# Reading a minibinder's interface with pyridoxamine 5'-phosphate oxidase

The target, pyridoxamine 5'-phosphate oxidase from Actinomycetes: MTTWTSADLTHFGDAQEVRIAGARPDGSLRKPVIVWAVRVGDDLYARSVNGPDVGWFRGARATHRGQLGAGAMTIDVDFVDAVGDADDEIDAAYQRKYGRYPGPVASITGATAHATTLRIVPRHTTKDSA

The starting design, an 84-residue minibinder: SRAIMRRDYEALERAFAEFEESIASGASEEDIDDDYNEAFMAAIRAAFFDPGYGDEERQRSRTKEGLQVVAREVLRVVKARLNQ

Predicted structure:
């Protein structure tokens, strides 16, 4: 439905860390948390380094909606379940982006983290006034 | 660099204090989980400067109780390195 602009994909893909806030069913946002995200081709992915039993991941998967932030930019996004998609390419992207942290990279490229793979998709172009 | 080490130490100190406060204040499980995640990510970055932080310490940090123990040690070690 919507695709990344090149500028936004570069902005979030290059950010060392992103902020993710899952939306609750009533539309309110959970507290933003820092997450590692990686770009693969024209797509942006995130995983939970701590596995599936954490609030941000449960929230993002429960409603498939939320916000993504990096620096001063925050946009509305959808979270699409991507378990089993492009695991080798996503693993390589994590190794390339975060390889200076080999222990956490081993965690986020391991089997438990594979089960938390989400593709992040812009929901609507949001005019950022903040 | 020492500037990066100080930044990561201060970020861990803040995130860990918020995590402990959410437990002590009886915050919702959702809020405690969010604060846990922030403290865990901060600990990973700060532990880069602690050569004793290995796979077992990372695994112990995957529980809330384990993170409390590990984050205190990482804070101690990195603070000592910042002092010389």
């Amino acid at each position: 439905m919507t695709t990344w602009t090149s500028a936004d994909l570069t902005h979030f893909g290059d950010a060392q860390e992103v902020r993710i806030a899952g939306a609750r069913p009533d539309g309110s946002l959970r507290k933003p948390v820092i997450v590692w995200a990686v770009r693969v081709g024209d797509d942006l992915y995130a995983r939970s380094v701590n596995g599936p039993d954490v609030g941000w991941f449960r929230g993002a998967r429960a409603t498939h909606r939320g916000q993504l932030g990096a620096g001063a930019m925050t946009i509305d996004v959808d979270f699409v379940d991507a378990v089993g998609d492009a695991d080798d390419e996503i693993d390589a992207a994590y190794q390339r982006k975060y390889g200076r942290y080999p222990g956490p990279v081993a965690s986020i490229t391991g089997a438990t983290a594979h089960a938390t793979t989400l593709r992040i998709v812009p929901r609507h172009t949001t005019k950022d006034s903040a | 660099s020492r500037a990066i080490m100080r930044r990561d130490y201060e970020a861990l100190e803040r995130a860990f204090a918020e995590f402990e406060e959410s437990i002590a204040s009886g915050a919702s499980e959702e809020d405690i989980d969010d604060d846990y995640n922030e403290a865990f990510m901060a600990a990973i970055r700060a532990a880069f400067f602690d050569p004793g932080y290995g796979d077992e310490e990372r695994q112990r940090s995957r529980t809330k109780e384990g993170l409390q123990v590990v984050a205190r040690e990482v804070l101690r070690v990195v603070k000592a390195r910042l002092n010389q």

The target's site combines hydrophobic strand residues (V33, I34, W36), loops carrying R30, K31, V49, N50 and Y101, and helical stretches around W56 and P104. The starting binder meets it with its second and third helices.

All structures and binding outcomes here are a computer model's predictions, not measurements. Each variant is made from and compared with the working design, meaning the best so far.

## 1. D34E

Binder D34, in helix 2, forms a salt bridge with target R30 and rests against V33. What does a longer acid do?

It is expected to hurt binding, so D34 stays. The variant cannot be placed reliably on the target, which leaves the cause open.

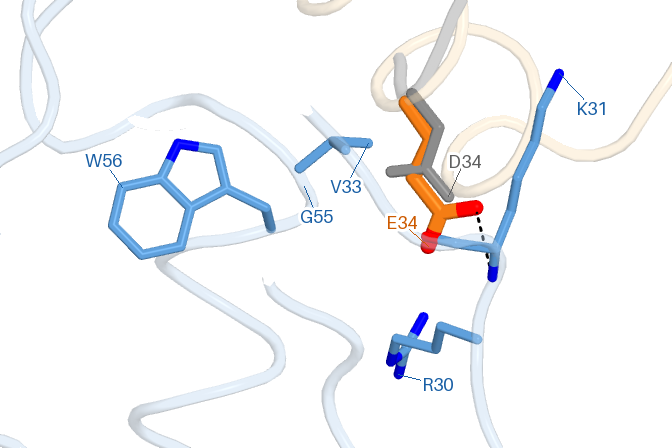
D34E, with the old side chain in gray, the new one in orange, and target residues including R30, K31 and V33 in blue. Here and below, any dashes link polar atoms that lie close in one sampled model; the description keeps to bonds found in a majority of the models.

## 2. E38W

Binder E38, in helix 2, touches target I34 and hydrogen-bonds to its backbone. How does tryptophan compare?

Predicted binding is about the same, and E38 remains. W38 lies against target P32, V33 and I34 and bonds to the backbone of P32 instead. Trading one backbone bond for another may bring little net gain.

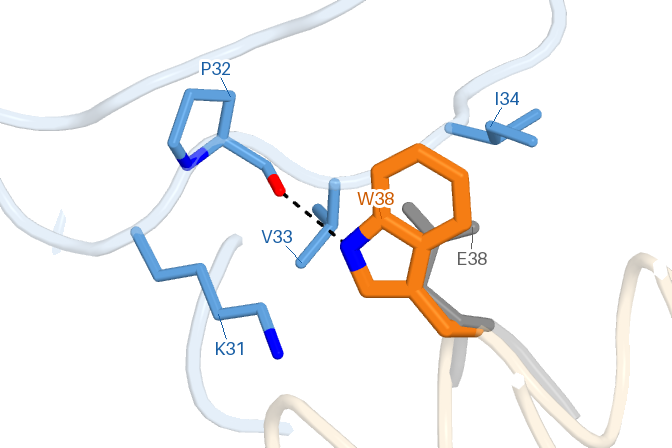
E38W beside target K31, P32, V33 and I34.

## 3. N37L

In helix 2, binder N37 hydrogen-bonds to the target's I34 backbone and leans on W56. What follows from a similarly sized leucine?

The modelled interface deteriorates sharply, and the replacement is dropped. No dependable pose emerges, but leucine's side chain cannot form hydrogen bonds and may leave the target backbone without a partner.

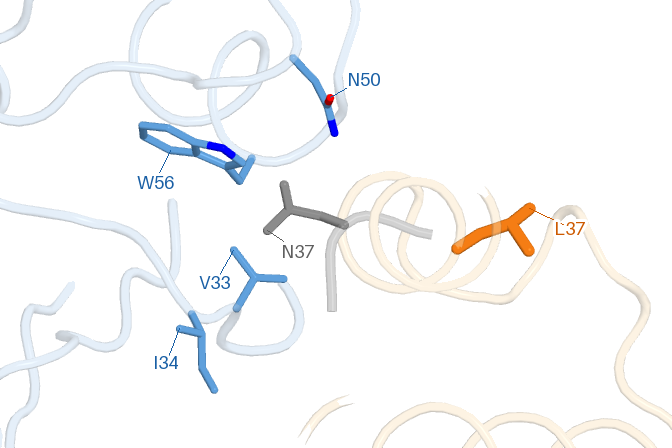
N37L overlaid on the working design's pose, near target I34 and W56.

## 4. Y36E

Binder Y36, in helix 2, sits against target N50. What happens when glutamate takes its place?

This is predicted to diminish binding greatly, so Y36 is retained. The new contacts are uncertain; a flexible acid probably cannot supply the ring's broad packing surface.

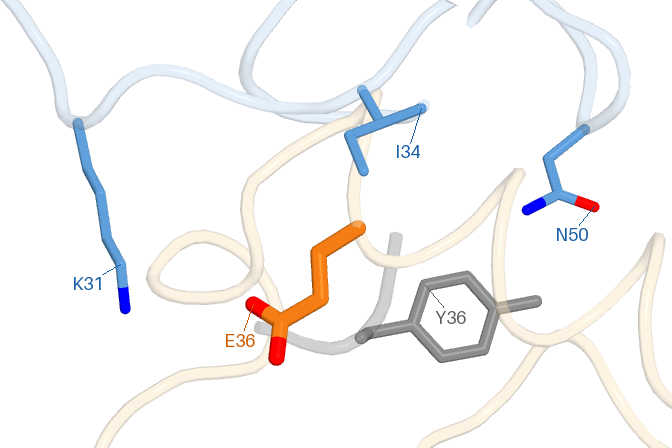
Y36E overlaid on the working design's pose, with target K31, I34 and N50.

## 5. Y36F

Phenylalanine is tyrosine without the hydroxyl. How does it fare where binder Y36 meets target N50?

The replacement is expected to hurt binding and is set aside. Although there is no trustworthy pose, a smaller penalty than glutamate's suggests that ring and hydroxyl both contribute.

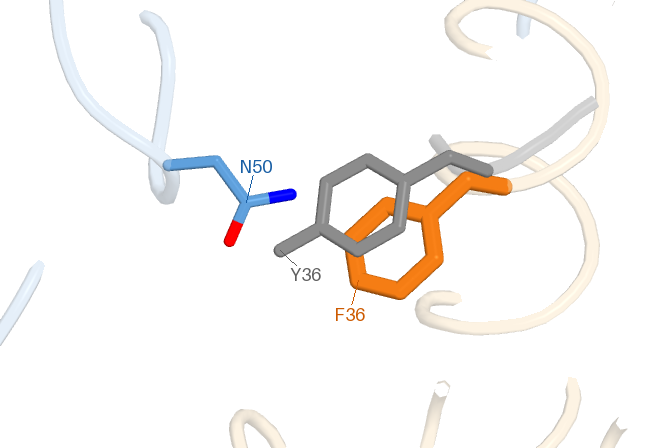
Y36F next to target N50.

## 6. R58K

From helix 3, binder R58 lies against target G103 and P104. What is the effect of lysine, another positive residue?

The modelled interface deteriorates, and lysine is not adopted. Its placement is unresolved, but it may cover this patch less well than arginine's flat guanidinium group.

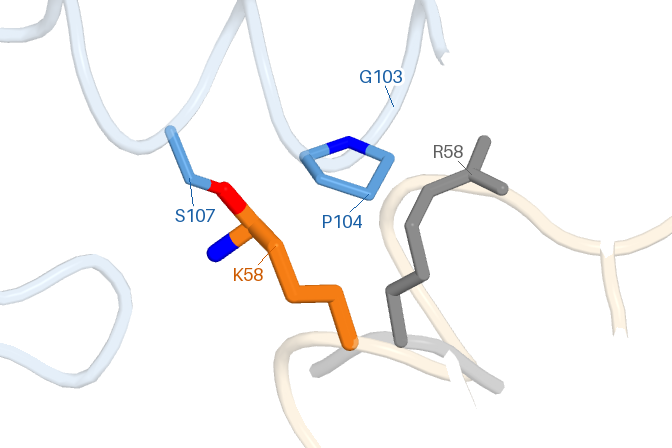
R58K with target G103, P104 and S107.

## 7. I44K

Binder I44, in helix 2, contacts target P104. How does the design respond to lysine here?

Lysine is predicted to diminish binding severely, so I44 stays. With no reliable pose to inspect, a plausible cause is the cost of burying a charge against a nonpolar surface.

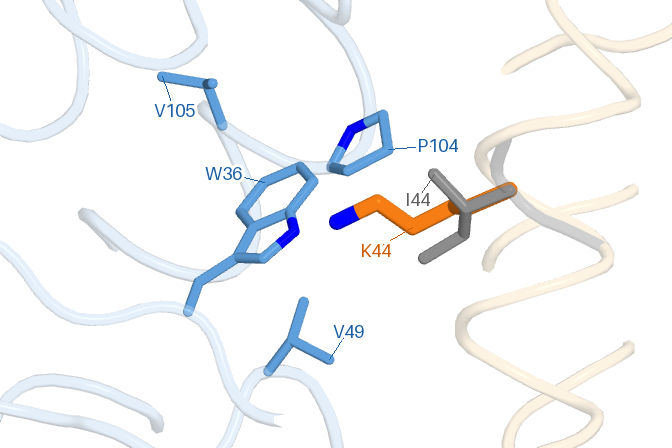
I44K overlaid on the working design's pose, among target W36, V49 and P104.

## 8. M41Q

Binder M41, in helix 2, nestles against target W36. What does glutamine, of similar length, do there?

It is expected to hurt binding badly, and methionine is kept. The variant's contacts are unclear, though a polar amide probably suits the tryptophan ring less than a hydrophobic thioether does.

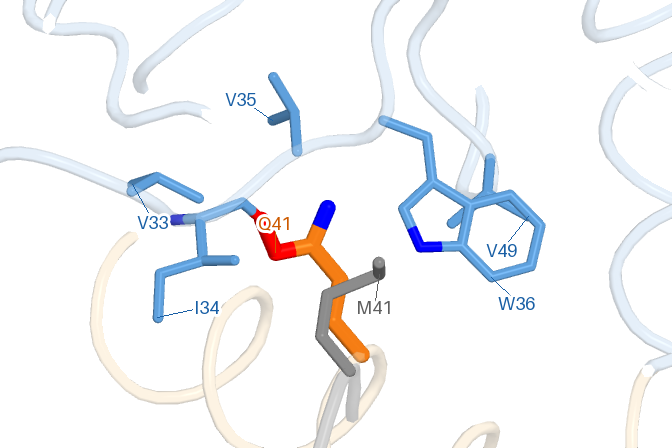
M41Q near target I34, W36 and V49.

## 9. F40Q

The ring of binder F40, in helix 2, covers target V49 and N50. What if it becomes glutamine?

The modelled interface deteriorates, leaving F40 in place. No pose is convincing, but lost hydrophobic contact with target V49 is a reasonable inference.

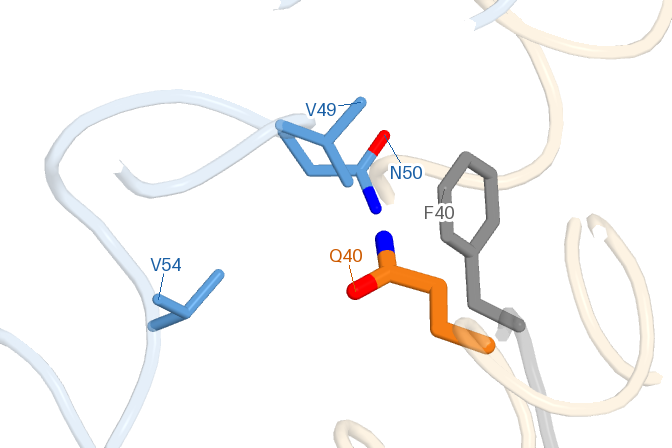
F40Q beside target V49, N50 and V54.

## 10. D33Q

Binder D33, in helix 2, makes a salt bridge with the target's R58. How does a neutral glutamine perform?

It is predicted to diminish binding and is not carried forward. The geometry is uncertain, but removing the charge presumably costs that salt bridge.

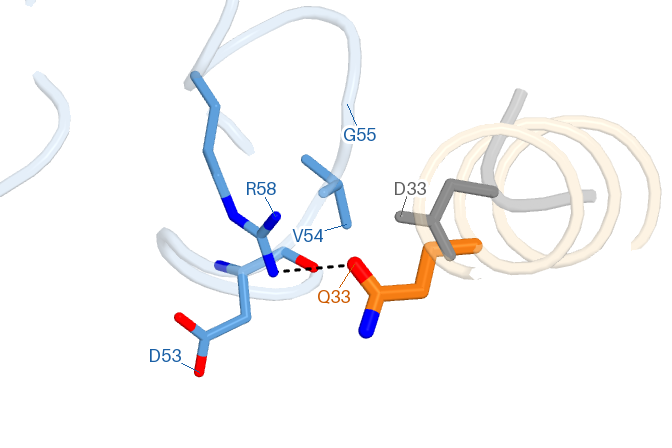
D33Q with target D53, V54, G55 and R58.

## 11. E30L

In helix 2, binder E30 lies along target R30 and forms salt bridges with it and R24. What comes of leucine here?

The modelled interface deteriorates steeply, so E30 remains. The variant has no dependable pose; most likely, leucine deprives both target arginines of a countercharge.

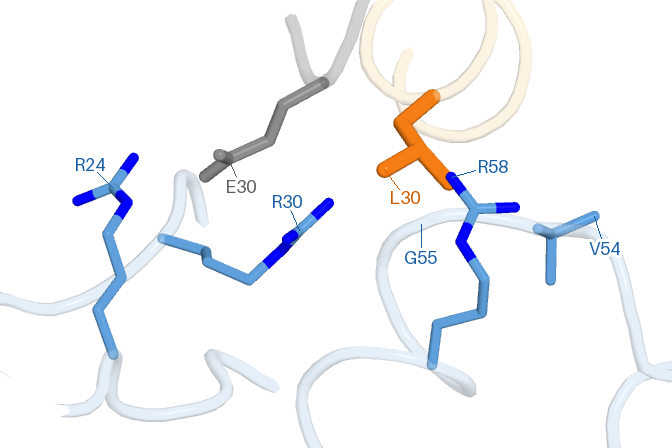
E30L overlaid on the working design's pose, near target R24 and R30.

## 12. D34T

Binder D34 pairs with target R30 and touches V33. What does the branched, uncharged threonine change?

Predicted binding holds roughly steady, and the working design keeps D34. T34 loses the salt bridge but contacts target K31 and V33, while binder N37 also reaches V33. The added packing may offset the lost charge pair.

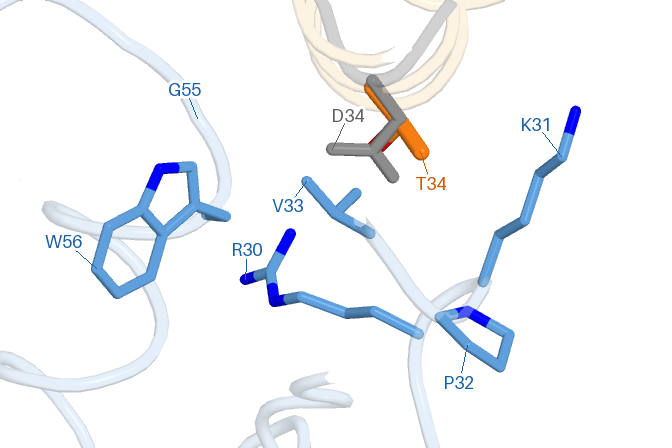
D34T among target R30, K31, P32 and V33.

## 13. N37M

Methionine is more flexible than leucine. How does it serve in place of binder N37, which bonds to the target's I34 backbone and touches W56?

It is expected to hurt binding greatly and is discarded. Its contacts cannot be trusted, but both nonpolar replacements suggest that the target backbone needs a polar partner here.

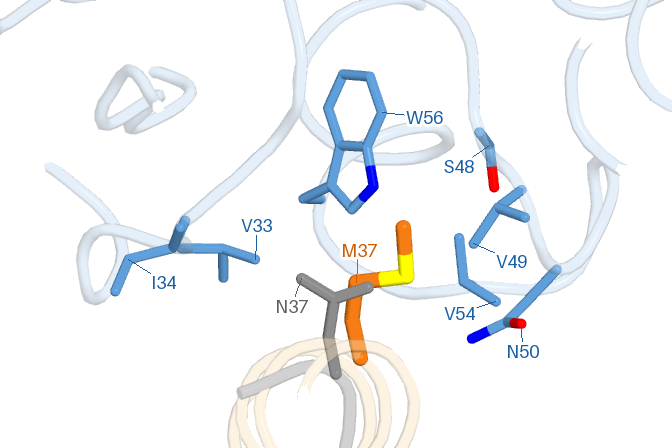
N37M with target V33, I34, N50 and W56.

## 14. Y36S

Serine offers a hydroxyl on a small side chain. What happens when it replaces binder Y36 against target N50?

The modelled interface deteriorates markedly, and Y36 stays. No reliable pose is available, yet both replacements without a ring fare worse than phenylalanine, pointing to aromatic bulk as tyrosine's likely main contribution.

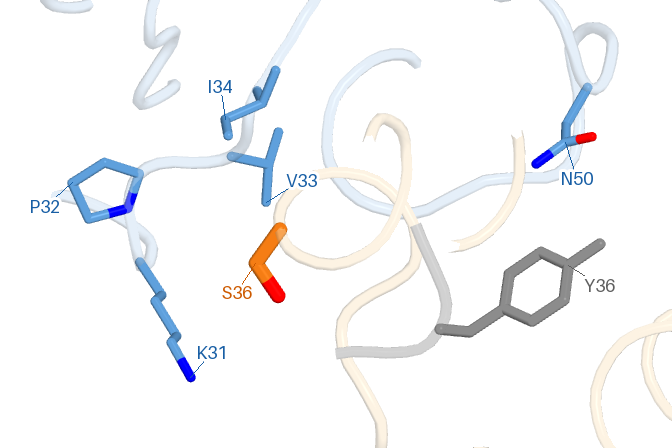
Y36S overlaid on the working design's pose, with target K31, I34 and N50.

## 15. R58Y

Binder R58 rests on target G103 and P104. What is the result of putting tyrosine there?

Tyrosine is predicted to boost binding greatly, and R58Y enters the working design. Y58 keeps both contacts and hydrogen-bonds to target S107, while binder R62 gains a hydrogen bond to target N50. Taken with the lysine variant, this suggests that a flat face with a polar tip matters more than positive charge.

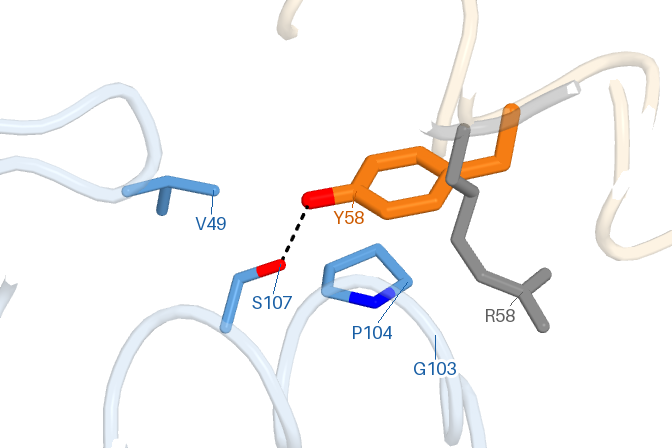
R58Y near target V49, G103, P104 and S107.

## 16. D34E

With Y58 now present, binder D34 still pairs with target R30 and touches V33. How does glutamate fare in this setting?

Expected binding is essentially unchanged, so D34 is kept. E34 gives up the salt bridge, contacts target K31 and V33, and bonds to K31's backbone; binder E38 loses its bond to target I34. These shifts may cancel. The contrast with variant 1 could mean that Y58 anchors the binder enough to tolerate them.

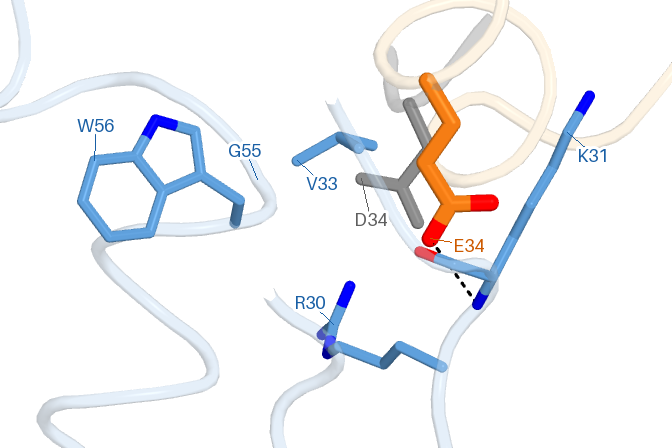
D34E beside target R30, K31 and V33.

## 17. I4E

Binder I4, in helix 1, has no consistent contact with the target. What does glutamate do at this position?

It is expected to help binding, and the working design takes on I4E. E4 forms a salt bridge with target R100, probably extending the interface without sacrificing an existing contact.

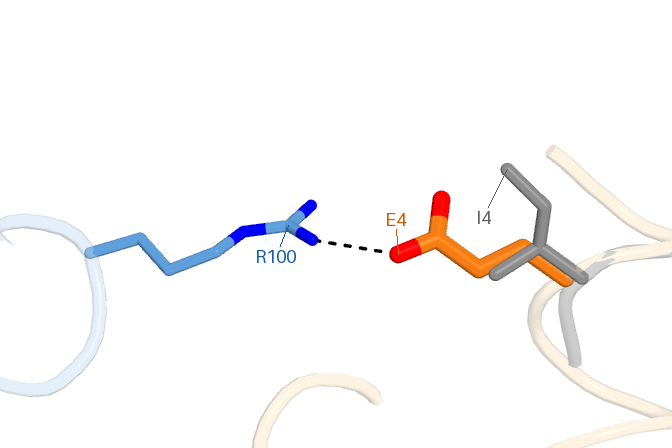
I4E and target R100.

## 18. F40Y

Binder F40 presses against target V49 and N50. What follows from adding a hydroxyl to its ring?

This is predicted to diminish binding, so F40 remains. Y40 keeps both contacts and binder D34 gains one with target K31, but binder F48 loses touch with target Y101. Accommodating the hydroxyl may shift the helix; together with F40Q, the result suggests a preference for a nonpolar ring.

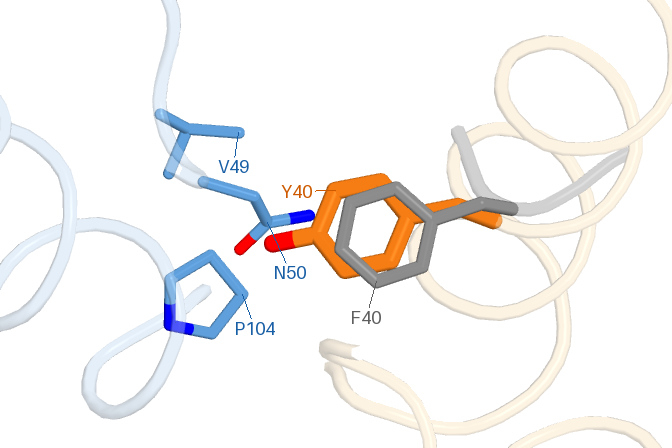
F40Y with target V49, N50 and P104.

## 19. E38N

Binder E38 now forms a salt bridge with target R19, besides touching I34 and bonding to its backbone. How does the shorter, neutral asparagine compare?

The modelled interface improves, and E38N is carried forward. N38 loses the salt bridge but touches target V33 and hydrogen-bonds to the backbones of both P32 and I34, while binder N37 releases its own bond to I34. An amide both donates and accepts hydrogen bonds, which probably lets it bridge backbone groups that glutamate and tryptophan each engage only singly.

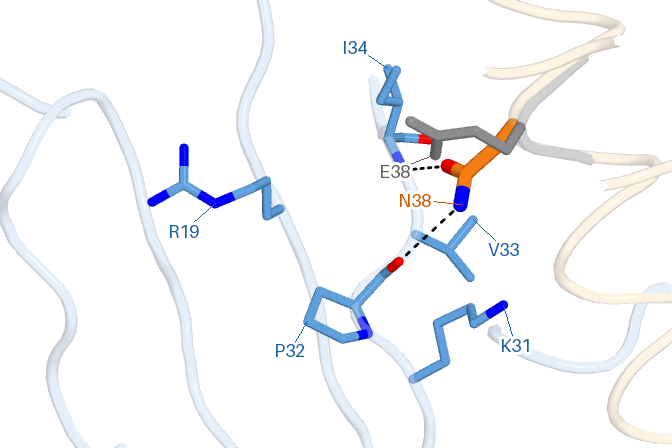
E38N among target R19, P32, V33 and I34.

## The final design

The best design overall combines R58Y, I4E and E38N and is predicted to bind far better than the start, with a confidently modelled interface.

Its sequence: SRAEMRRDYEALERAFAEFEESIASGASEEDIDDDYNNAFMAAIRAAFFDPGYGDEEYQRSRTKEGLQVVAREVLRVVKARLNQ

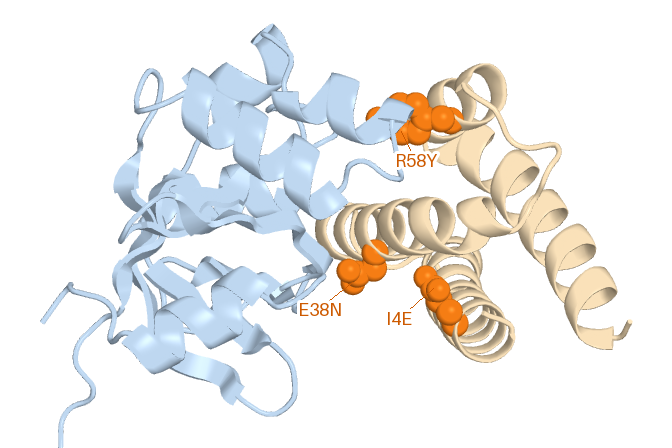
The whole final complex, with the target in pale blue, the binder in pale orange, and side chains that differ from the start as orange spheres.

## What this target wants from a binder

The predictions favor a hydrophobic face on helix 2. Binder F40 covers target V49 and N50, M41 and I44 gather around target W36, and F48, which is never varied, meets target R100 and Y101. Tyrosine is preferred at binder positions 36 and 58, where it finally hydrogen-bonds to target N50 and S107, respectively.

Around that core, acids are favored at binder positions 4, 30 and 33. E4 pairs with target R100 and E30 with target R24 and R30, while D33 ends up bonded to the target's G55 backbone. Binder position 34 is more tolerant, depending on its context.

The target backbone at P32 and I34 is best served by a short amide at binder position 38. Asparagine is also preferred at 37, although it is tested only before N38 takes over the bond to target I34.

The predictions argue against nonpolar replacements at binder positions 30 and 37, added polarity or charge at 40, 41 and 44, lysine at 58, and loss of the ring at 36.